Biochemist: The target is subunit IIA of a PTS lactose/cellobiose transporter from the Terrabacteria group: MTDEEMELTCFSLITAAGAAKSLYMQAAQEASNGNFDAAEKCIKDADEALIKGHAPHTEMIQKEAAGEHTPISILLVHAEDQMVSTETFKVMAQQAIALYRRIHALEAKLGEDGSPC

The starting antibody Fv, numbered sequentially along each chain, is: VH: DVQLQESGPSLVKPSQTLSLTCSVTGDSISSGYWSWIRKFPGNRLEYMGYVSFADRTYYNPSLKSRISITRDTSKNQYYLDLNSVTTEDTATYYCANLENGYWGQGTLVTVSA VL: DIVLTQSPATLSVTPGNSVSLSCRASQSISIFLHWYQQKSHESPRLLIKYSSIRESGIPSRFRGRGRGTRFRLSINSVETEDFGMYFCQQLYIPNLTFGGGTKLEIK

The two are predicted to dock like this:
């Protein structure tokens, strides 16, 4: 793997993770505003953004399995850490959506009764 | 909090090297991506390149033969050297950390005999 | 290189009206496009990241959309503080590129 290929691979991983993280956080924000269809769309868009990073990563793993070793660098470790962290953001976004659905349903019942609390 | 400040000459003669310093306060340049961008007369922006941790660099291919970006973590500064300048290198030069949206004020460099 | 073409080059608008700015990429860049605002004598300011996500502190009248090769920045009910230059920037490949800009000016 050339230095240029390494830079492109790490760039793809980092930008895919950055986009996915931003979209997972946006999903939680949309859910807090009651926009649940938009929140679910953000989840789907985040998952799609991660595909950009996974293809070059998969190629790298397949080369290693075939006996081609990828040099380890701090840049590569950083890129991998960013990708792994997106799984946490996904779980938290999905939990936030679930919680906001319950909160908005309860608020609707309170408004229906005419009792602000 | 985080501030970036460009410094260096405002006038450079053709064929000389343009050398700029970015001084960073409020954050360490030991990690992250530290970029140079320039804005030409007529409002065209050009990404020049970066230096990052472990002194890894990326340079715009159009500049690759003339550009060098280096850093000194003990001074918390990073540098631009652009060799063999012409009047077409006249621009406002910015240092930036694009991932966090931090930009310097910019410094106008004029290349003129 | 990925070329970003912005149109129109200049857009004159009366405050209170809405506008839409265009950015077209020479190849698909998925959602990997940012929008910046630059006012006179200021540094660029990130408005929208990844095509549609407002940066923290950016008013909701700014909205981004698009995917692939066609992107738009909308400003609903333009305020006097919004006049200035707007740039799109791709981050699909490490050789980052900017659009030529759209100048938003008072009509």
């Amino acid at each position: 793997m050339t230095d240029e290929e390494m830079e492109l691979t790490c760039f793809s991983l980092i930008t895919a993770a950055g986009a996915a993280k931003s979209l997972y956080m946006q999903a939680a924000q949309e859910a807090s505003n009651g926009n649940f269809d938009a929140a679910e769309k953000c989840i789907k868009d985040a998952d799609e953004a991660l595909i950009k990073g996974h293809a070059p990563h998969t190629e790298m793993i397949q080369k290693e399995a075939a006996g081609e070793h990828t040099p380890i660098s701090i840049l590569l470790v950083h890129a991998e850490d960013q990708m792994v962290s997106t799984e946490t953001f996904k779980v938290m976004a999905q939990q936030a959506i679930a919680l906001y659905r319950r909160i908005h349903a309860l608020e609707a019942k309170l408004g229906e009764d005419g009792s602000p609390c | 909090d985080v501030q970036l400040q460009e410094s260096g000459p405002s006038l450079v003669k053709p064929s000389q090297t343009l050398s700029l310093t970015c001084s960073v306060t409020g954050d360490s340049i030991s990690s992250g991506y530290w970029s140079w961008i320039r804005k030409f007369p007529g409002n065209r922006l050009e990404y020049m390149g970066y230096v990052s941790f472990a002194d890894r660099t990326y340079y715009n291919p159009s500049l690759k033969s003339r550009i060098s970006i280096t850093r000194d973590t003990s001074k918390n500064q990073y540098y631009l050297d652009l060799n063999s300048v012409t009047t077409e290198d006249t621009a406002t030069y910015y240092c930036a950390n694009l991932e966090n949206g931090y930009w310097g004020q910019g410094t106008l460099v004029t290349v003129s005999a | 290189d990925i070329v970003l073409t912005q149109s129109p080059a200049t857009l004159s608008v009366t405050p209170g009206n809405s506008v839409s700015l265009s950015c077209r990429a020479s190849q698909s860049i998925s959602i990997f496009l940012h929008w910046y605002q630059q006012k006179s004598h200021e540094s660029p300011r990130l408005l929208i990241k990844y095509s549609s996500i407002r940066e923290s502190g950016i008013p909701s009248r700014f909205r981004g959309r698009g995917r692939g090769t066609r992107f738009r920045l909308s400003i609903n009910s333009v305020e006097t503080e919004d006049f200035g230059m707007y740039f799109c920037q791709q981050l699909y490949i490490p050789n980052l590129t900017f659009g030529g800009g759209t100048k938003l000016e008072i009509k």

Where does it sit?

Structural biologist: On a mostly helical surface. The heavy chain covers target Glu7, Ile14, Ile74, Leu75 and His78, while the light chain spans a stretch from Leu8 to Leu23 and reaches Asp45, Glu48 and Lys52. All structures here are computed, and every effect comes from comparing predicted interfaces, with nothing measured.

Biochemist: What about heavy-chain Tyr33Arg + light-chain Tyr92Gln? Tyr33 rests on target Ile14, and Tyr92 lies against target Lys52 with a backbone hydrogen bond.

Structural biologist: That variant is predicted to be harmful. Arg33 leans on target Phe11, which Gln92 only grazes. Losing the hold on Lys52 may matter, though either mutation could be responsible.

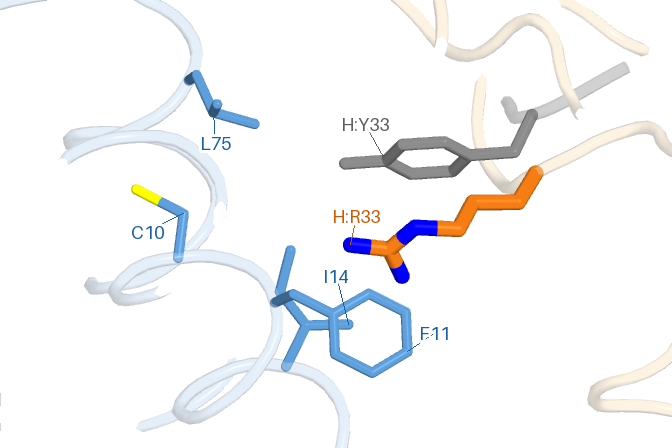
Heavy-chain Tyr33Arg, with the old side chain in gray, the new in orange, and target residues including Phe11 and Ile14 in blue. Here and below, any dashes link polar atoms that lie close in one sampled model; the text counts only contacts that most of the models share.

Biochemist: And light-chain Tyr50Ser + Leu91Asp? Tyr50 covers target Gly18, Ala19 and Ser22; Leu91 brushes Phe11, Thr15 and Lys52.

Structural biologist: The pair is predicted to be harmless but no advance, so the starting design stays the template. Ser50 hardly reaches Ala19, while Asp91 makes a backbone hydrogen bond with Lys52, perhaps offsetting the lost ring.

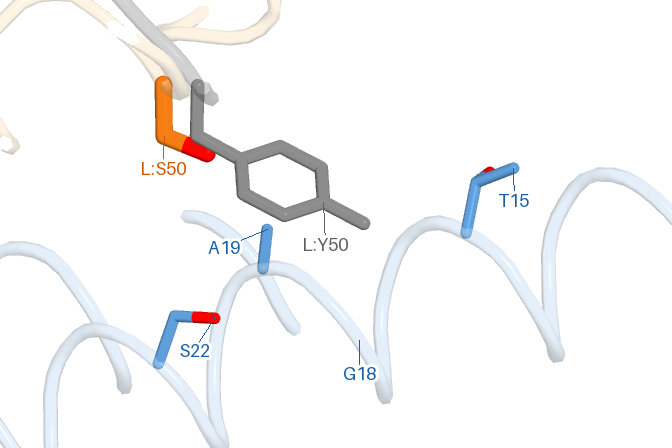
Light-chain Tyr50Ser beside target Gly18, Ala19 and Ser22.

Biochemist: Light-chain Ile31Leu + Ile93Leu? Ile31 skims target Ala19, Leu23 and Ala49, and Ile93 skims Phe11.

Structural biologist: Neutral, by prediction. Leu31 settles against Leu23 and Asp45, and Leu93 stays marginal. Exchanging these isomers probably alters the chemistry too little to matter.

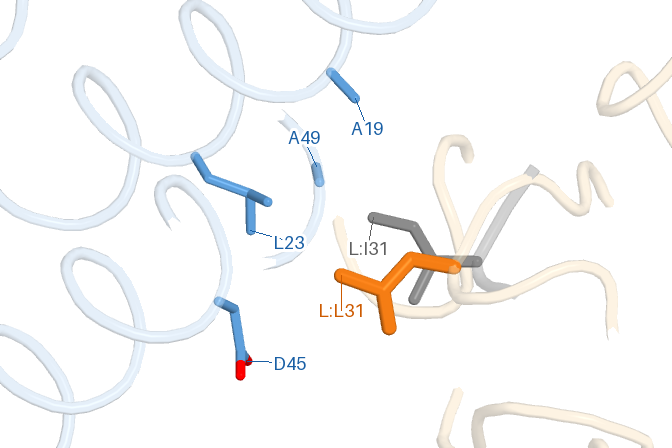
Light-chain Ile31Leu near target Leu23 and Asp45.

Biochemist: Take heavy-chain Phe53Tyr + light-chain Tyr50Gly. Phe53 sits on target Ile74, Leu75 and His78, and Tyr50 on Gly18, Ala19 and Ser22.

Structural biologist: This is predicted to be very harmful, with no reliable placement of the antibody. A hydroxyl may suit that greasy patch poorly, or glycine may loosen its loop, but there are no contacts to judge by.

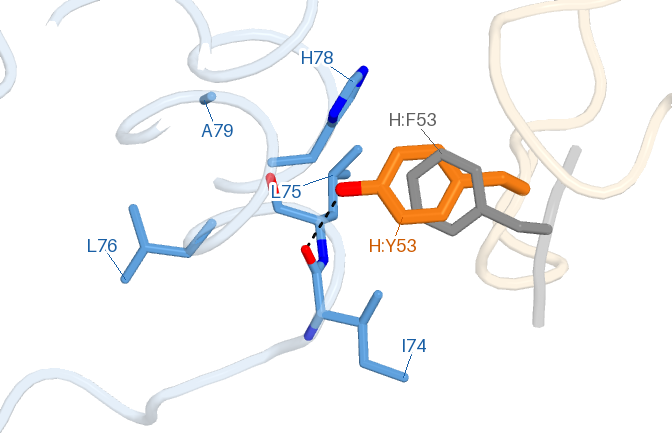
Heavy-chain Phe53Tyr with target Ile74, Leu75 and His78.

Biochemist: What of heavy-chain Arg56Tyr + light-chain Tyr92Arg? Arg56 forms a salt bridge with target Glu7 and touches Leu75, while Tyr92 holds Lys52.

Structural biologist: The combination is predicted to be severely harmful, and the docking becomes uncertain. It removes a salt bridge and puts a positive charge near Lys52; this variant cannot separate the two effects.

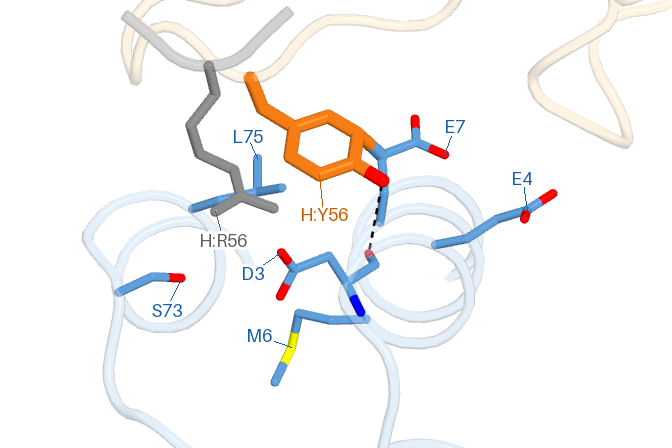
Heavy-chain Arg56Tyr near target Glu7 and Leu75.

Biochemist: Suppose we take light-chain Tyr50Thr + Leu91Arg, replacing the ring over target Ala19 and the leucine bordering Phe11, Thr15 and Lys52.

Structural biologist: Strongly harmful is the prediction, with no trustworthy complex. Since a small residue at 50 is tolerated alongside Asp91, I suspect the bulky, positive Arg91 near Lys52, though threonine is not cleared.

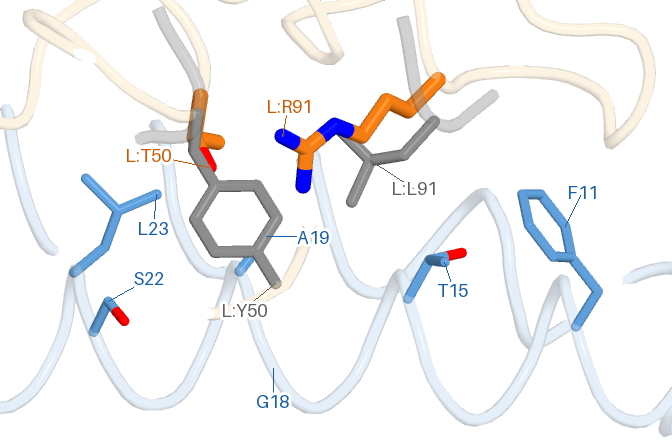
Light-chain Tyr50Thr + Leu91Arg with target Phe11, Thr15, Ala19 and Ser22.

Biochemist: Heavy-chain Tyr33Asn + Tyr50Phe? Tyr33 meets target Ile14, and this Tyr50 hydrogen-bonds to Glu7.

Structural biologist: They are predicted to be harmful. Neither replacement keeps a stable contact with the target. Asparagine is probably too short, and phenylalanine lacks the hydroxyl that bonds to Glu7.

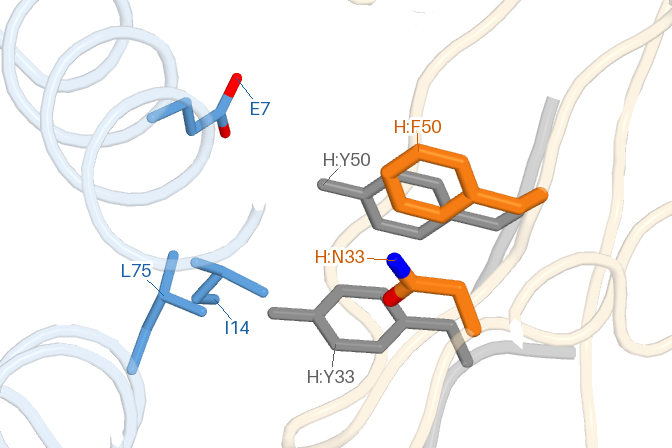
Heavy-chain Tyr33Asn + Tyr50Phe near target Glu7 and Ile14.

Biochemist: How about heavy-chain Arg56Tyr + light-chain Leu96Met? Arg56 pairs with target Glu7 and touches Leu75; Leu96 just reaches Phe11.

Structural biologist: This variant is predicted to be helpful and becomes the template. Tyr56 lies against Glu7 and Leu75, while Met96 and heavy-chain Tyr50 both press on Phe11. Better nonpolar packing may outweigh the lost salt bridge. It also points to light-chain Tyr92Arg as the likelier problem in the earlier pairing.

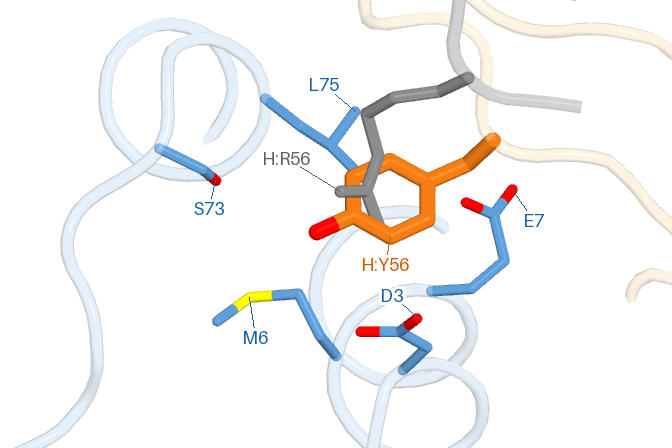
Heavy-chain Arg56Tyr beside target Glu7 and Leu75.

Biochemist: From that template, heavy-chain Ser31Lys + light-chain Tyr92Gln? Ser31 grazes target His78, and Tyr92 still holds Lys52.

Structural biologist: Together they are predicted to be harmful. Lys31 finds no lasting partner, and Gln92 gives up Lys52 for a faint touch on Phe11. Both glutamine variants lose that hold, suggesting that it matters.

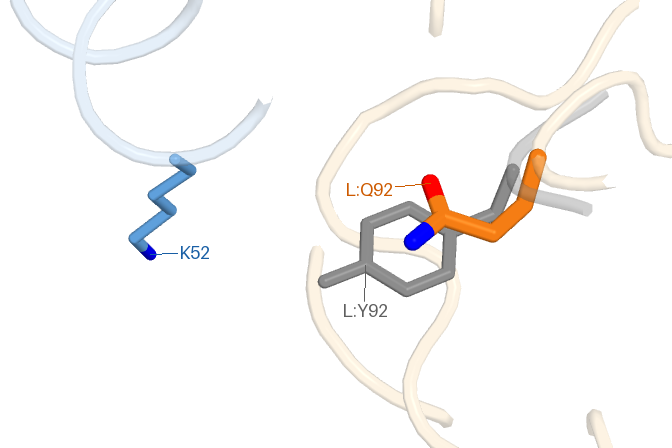
Light-chain Tyr92Gln with target Lys52.

Biochemist: And heavy-chain Tyr50Val + light-chain Phe32Leu? Tyr50 engages target Glu7 and Phe11, and Phe32 spreads over Thr15, Ala16, Ala19 and Lys52.

Structural biologist: The predicted effect is harmful. Val50 falls out of contact and Leu32 only skims the surface. New contacts elsewhere, including heavy-chain Tyr33 bonding to target His78, apparently cannot replace the two rings.

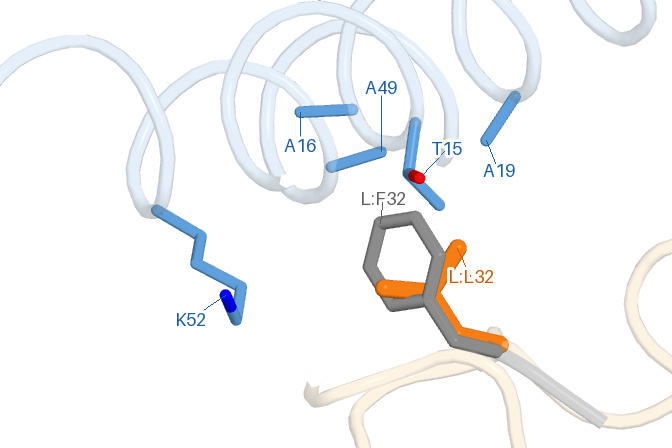
Light-chain Phe32Leu over target Thr15, Ala16, Ala19 and Lys52.

Biochemist: Light-chain Phe32Tyr + Pro94Ile? Phe32 covers that same patch, and Pro94 nestles against target Leu8 and Phe11.

Structural biologist: This is predicted to be harmful. Tyr32 keeps the packing and adds a hydrogen bond to the backbone of target Ala49, and Ile94 extends to Glu7. However, heavy-chain Tyr33 and Tyr50 come off Phe11, so local gains may disturb the wider fit.

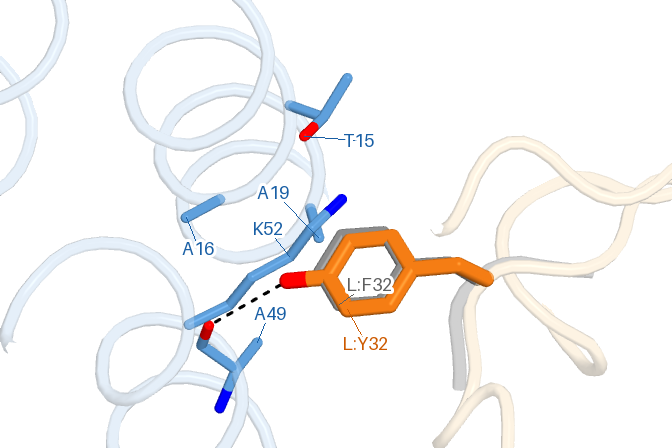
Light-chain Phe32Tyr with target Thr15, Ala19, Ala49 and Lys52.

Biochemist: What happens with light-chain Lys49Met + Tyr50Trp? Lys49 brushes target Ser22, and Tyr50 lies over Gly18, Ala19 and Ser22.

Structural biologist: They are predicted to be harmless, without gain, so the template stands. Met49 makes no persistent contact. Trp50 covers Gly18 and Ala19 and hydrogen-bonds to Ser22; those small residues seem to leave room for either ring.

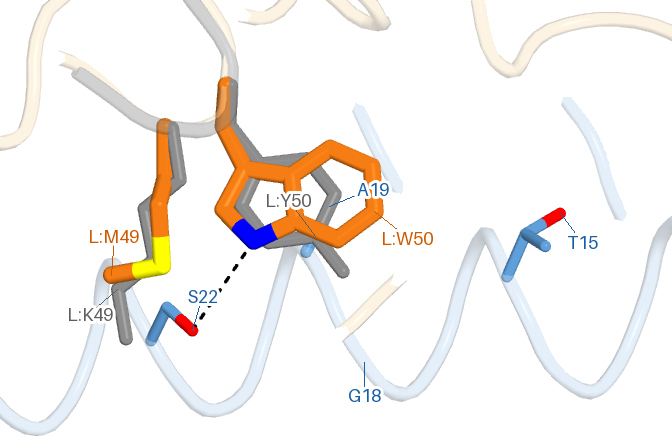
Light-chain Tyr50Trp + Lys49Met near target Gly18, Ala19 and Ser22.

Biochemist: Consider heavy-chain Ser52Tyr + light-chain Tyr92Asp. Ser52 scarcely reaches target Glu7, while Tyr92 has its packing and backbone bond with Lys52.

Structural biologist: The pair is predicted to be helpful, giving a new template. Tyr52 fits against target Ile14, Leu75 and His78 and hydrogen-bonds to the histidine. Asp92 keeps the backbone bond and adds a salt bridge to Lys52. Filled space and complementary charge could both contribute, even though heavy-chain Tyr50 loses its bond to Glu7.

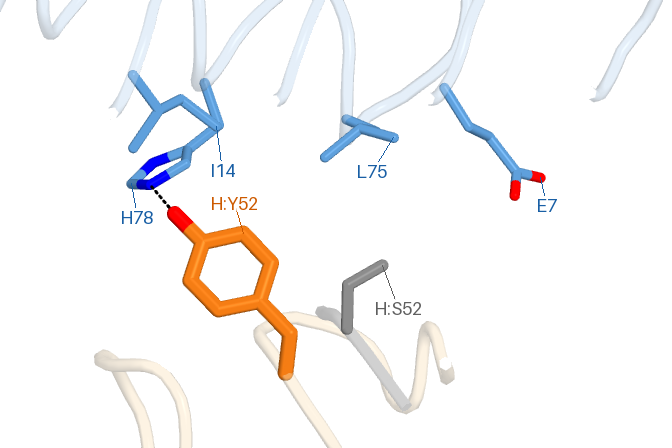
Heavy-chain Ser52Tyr among target Ile14, Leu75 and His78.

Biochemist: Then heavy-chain Gly32Asp + Tyr52Ser? Gly32 has no regular target contact, and Tyr52 has those you just described.

Structural biologist: That is predicted to be harmful. Neither new residue engages the target, although heavy-chain Tyr50 regains Glu7. This supports a role for the ring at 52, but Asp32 may carry its own cost.

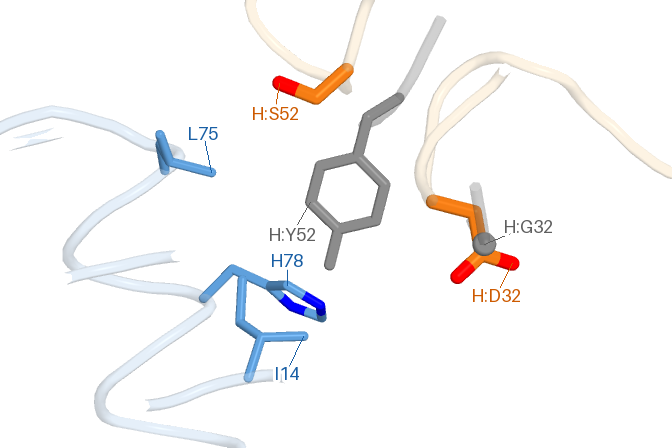
Heavy-chain Tyr52Ser + Gly32Asp near target Ile14, Leu75 and His78.

Biochemist: Light-chain Leu91Ile + Ile93Thr? Leu91 lightly touches target Phe11, Thr15 and Lys52, and Ile93 brushes Phe11.

Structural biologist: Helpful, the prediction says, and both mutations enter the template. Ile91 still grazes Phe11 and Thr15, and Thr93 grazes Phe11, so the contacts do not explain the gain.

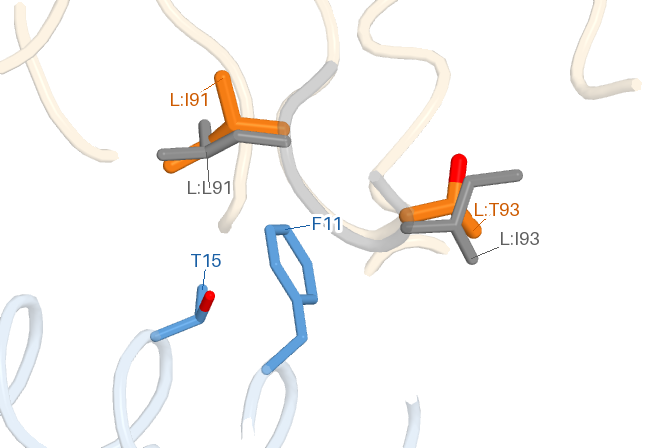
Light-chain Leu91Ile + Ile93Thr beside target Phe11 and Thr15.

Biochemist: And heavy-chain Tyr33Phe + light-chain Thr93Val? Tyr33 now rests on target Phe11, with Thr93 at its edge.

Structural biologist: This variant is predicted to be neutral, leaving the template unchanged. Phe33 spreads across Phe11, Ile14 and Thr15, Val93 remains peripheral, and light-chain Phe32 loses Thr15. Neither hydroxyl appears essential.

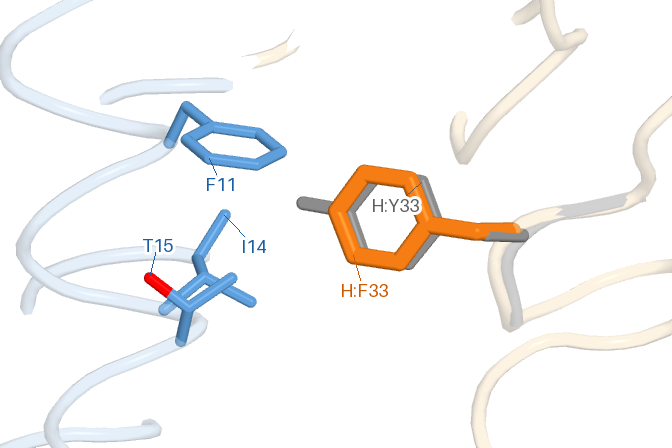
Heavy-chain Tyr33Phe with target Phe11, Ile14 and Thr15.

Biochemist: What about heavy-chain Tyr52His + light-chain Phe32His? Tyr52 contacts target Ile14, Leu75 and His78; Phe32 contacts Thr15, Ala16, Ala19 and Lys52.

Structural biologist: They are predicted to be very harmful. His52 hardly meets its neighbors, His32 retains only Thr15, and light-chain Asp92 loses both links to Lys52. The smaller, more polar rings probably cover these patches poorly.

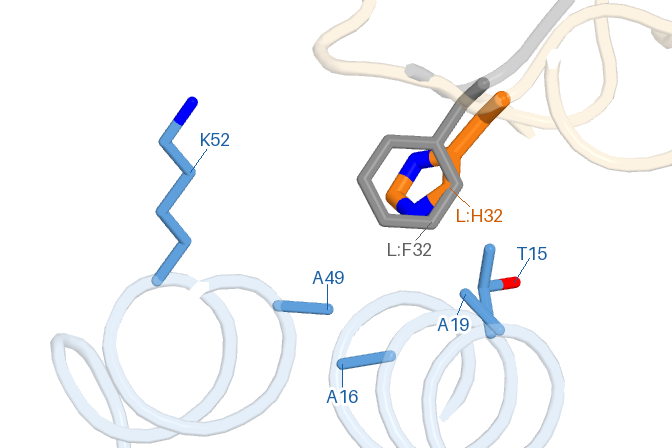
Light-chain Phe32His near target Thr15, Ala16, Ala19 and Lys52.

Biochemist: Which design comes out best overall?

Structural biologist: The one with heavy-chain Ser52Tyr + Arg56Tyr and light-chain Leu91Ile + Tyr92Asp + Ile93Thr + Leu96Met. It is predicted to be far better than the start, with a confidently modelled interface: VH: DVQLQESGPSLVKPSQTLSLTCSVTGDSISSGYWSWIRKFPGNRLEYMGYVYFADYTYYNPSLKSRISITRDTSKNQYYLDLNSVTTEDTATYYCANLENGYWGQGTLVTVSA VL: DIVLTQSPATLSVTPGNSVSLSCRASQSISIFLHWYQQKSHESPRLLIKYSSIRESGIPSRFRGRGRGTRFRLSINSVETEDFGMYFCQQIDTPNMTFGGGTKLEIK

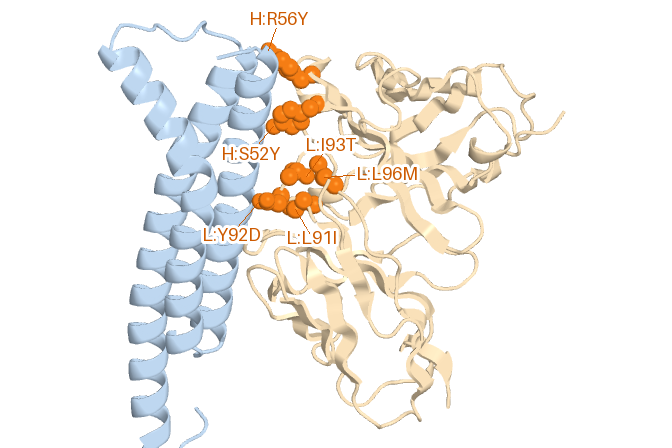
The whole final complex, with the target pale blue, the binder pale orange and side chains that differ from the start as orange spheres.

Biochemist: So what does this target want from a binder?

Structural biologist: The predictions favor broad aromatic packing with well-placed charges. Heavy-chain Tyr52, Phe53 and Tyr56 cover the patch formed by target Ile14, Ile74, Leu75 and His78, with Tyr52 also bonding to the histidine. Target Phe11 suits nonpolar neighbors: a ring at heavy-chain 33, plus light-chain Pro94 and Met96.

Light-chain Phe32 lies over target Thr15, Ala16 and Ala19. Light-chain 50 accepts tyrosine or tryptophan over Gly18 and Ala19, and even serine in one pairing, while light-chain Ile53 meets Ser22 and Leu23. For charges, the predictions favor light-chain Asp92 against target Lys52, and light-chain Arg67 keeps its salt bridges with Asp45 and Glu48.

They disfavor arginine at light-chain 91 or 92, glutamine at 92, and smaller or non-aromatic replacements for the rings at heavy-chain 33, 50 and 52 and light-chain 32. Every mutation comes paired with another, so these preferences for individual positions remain inferences.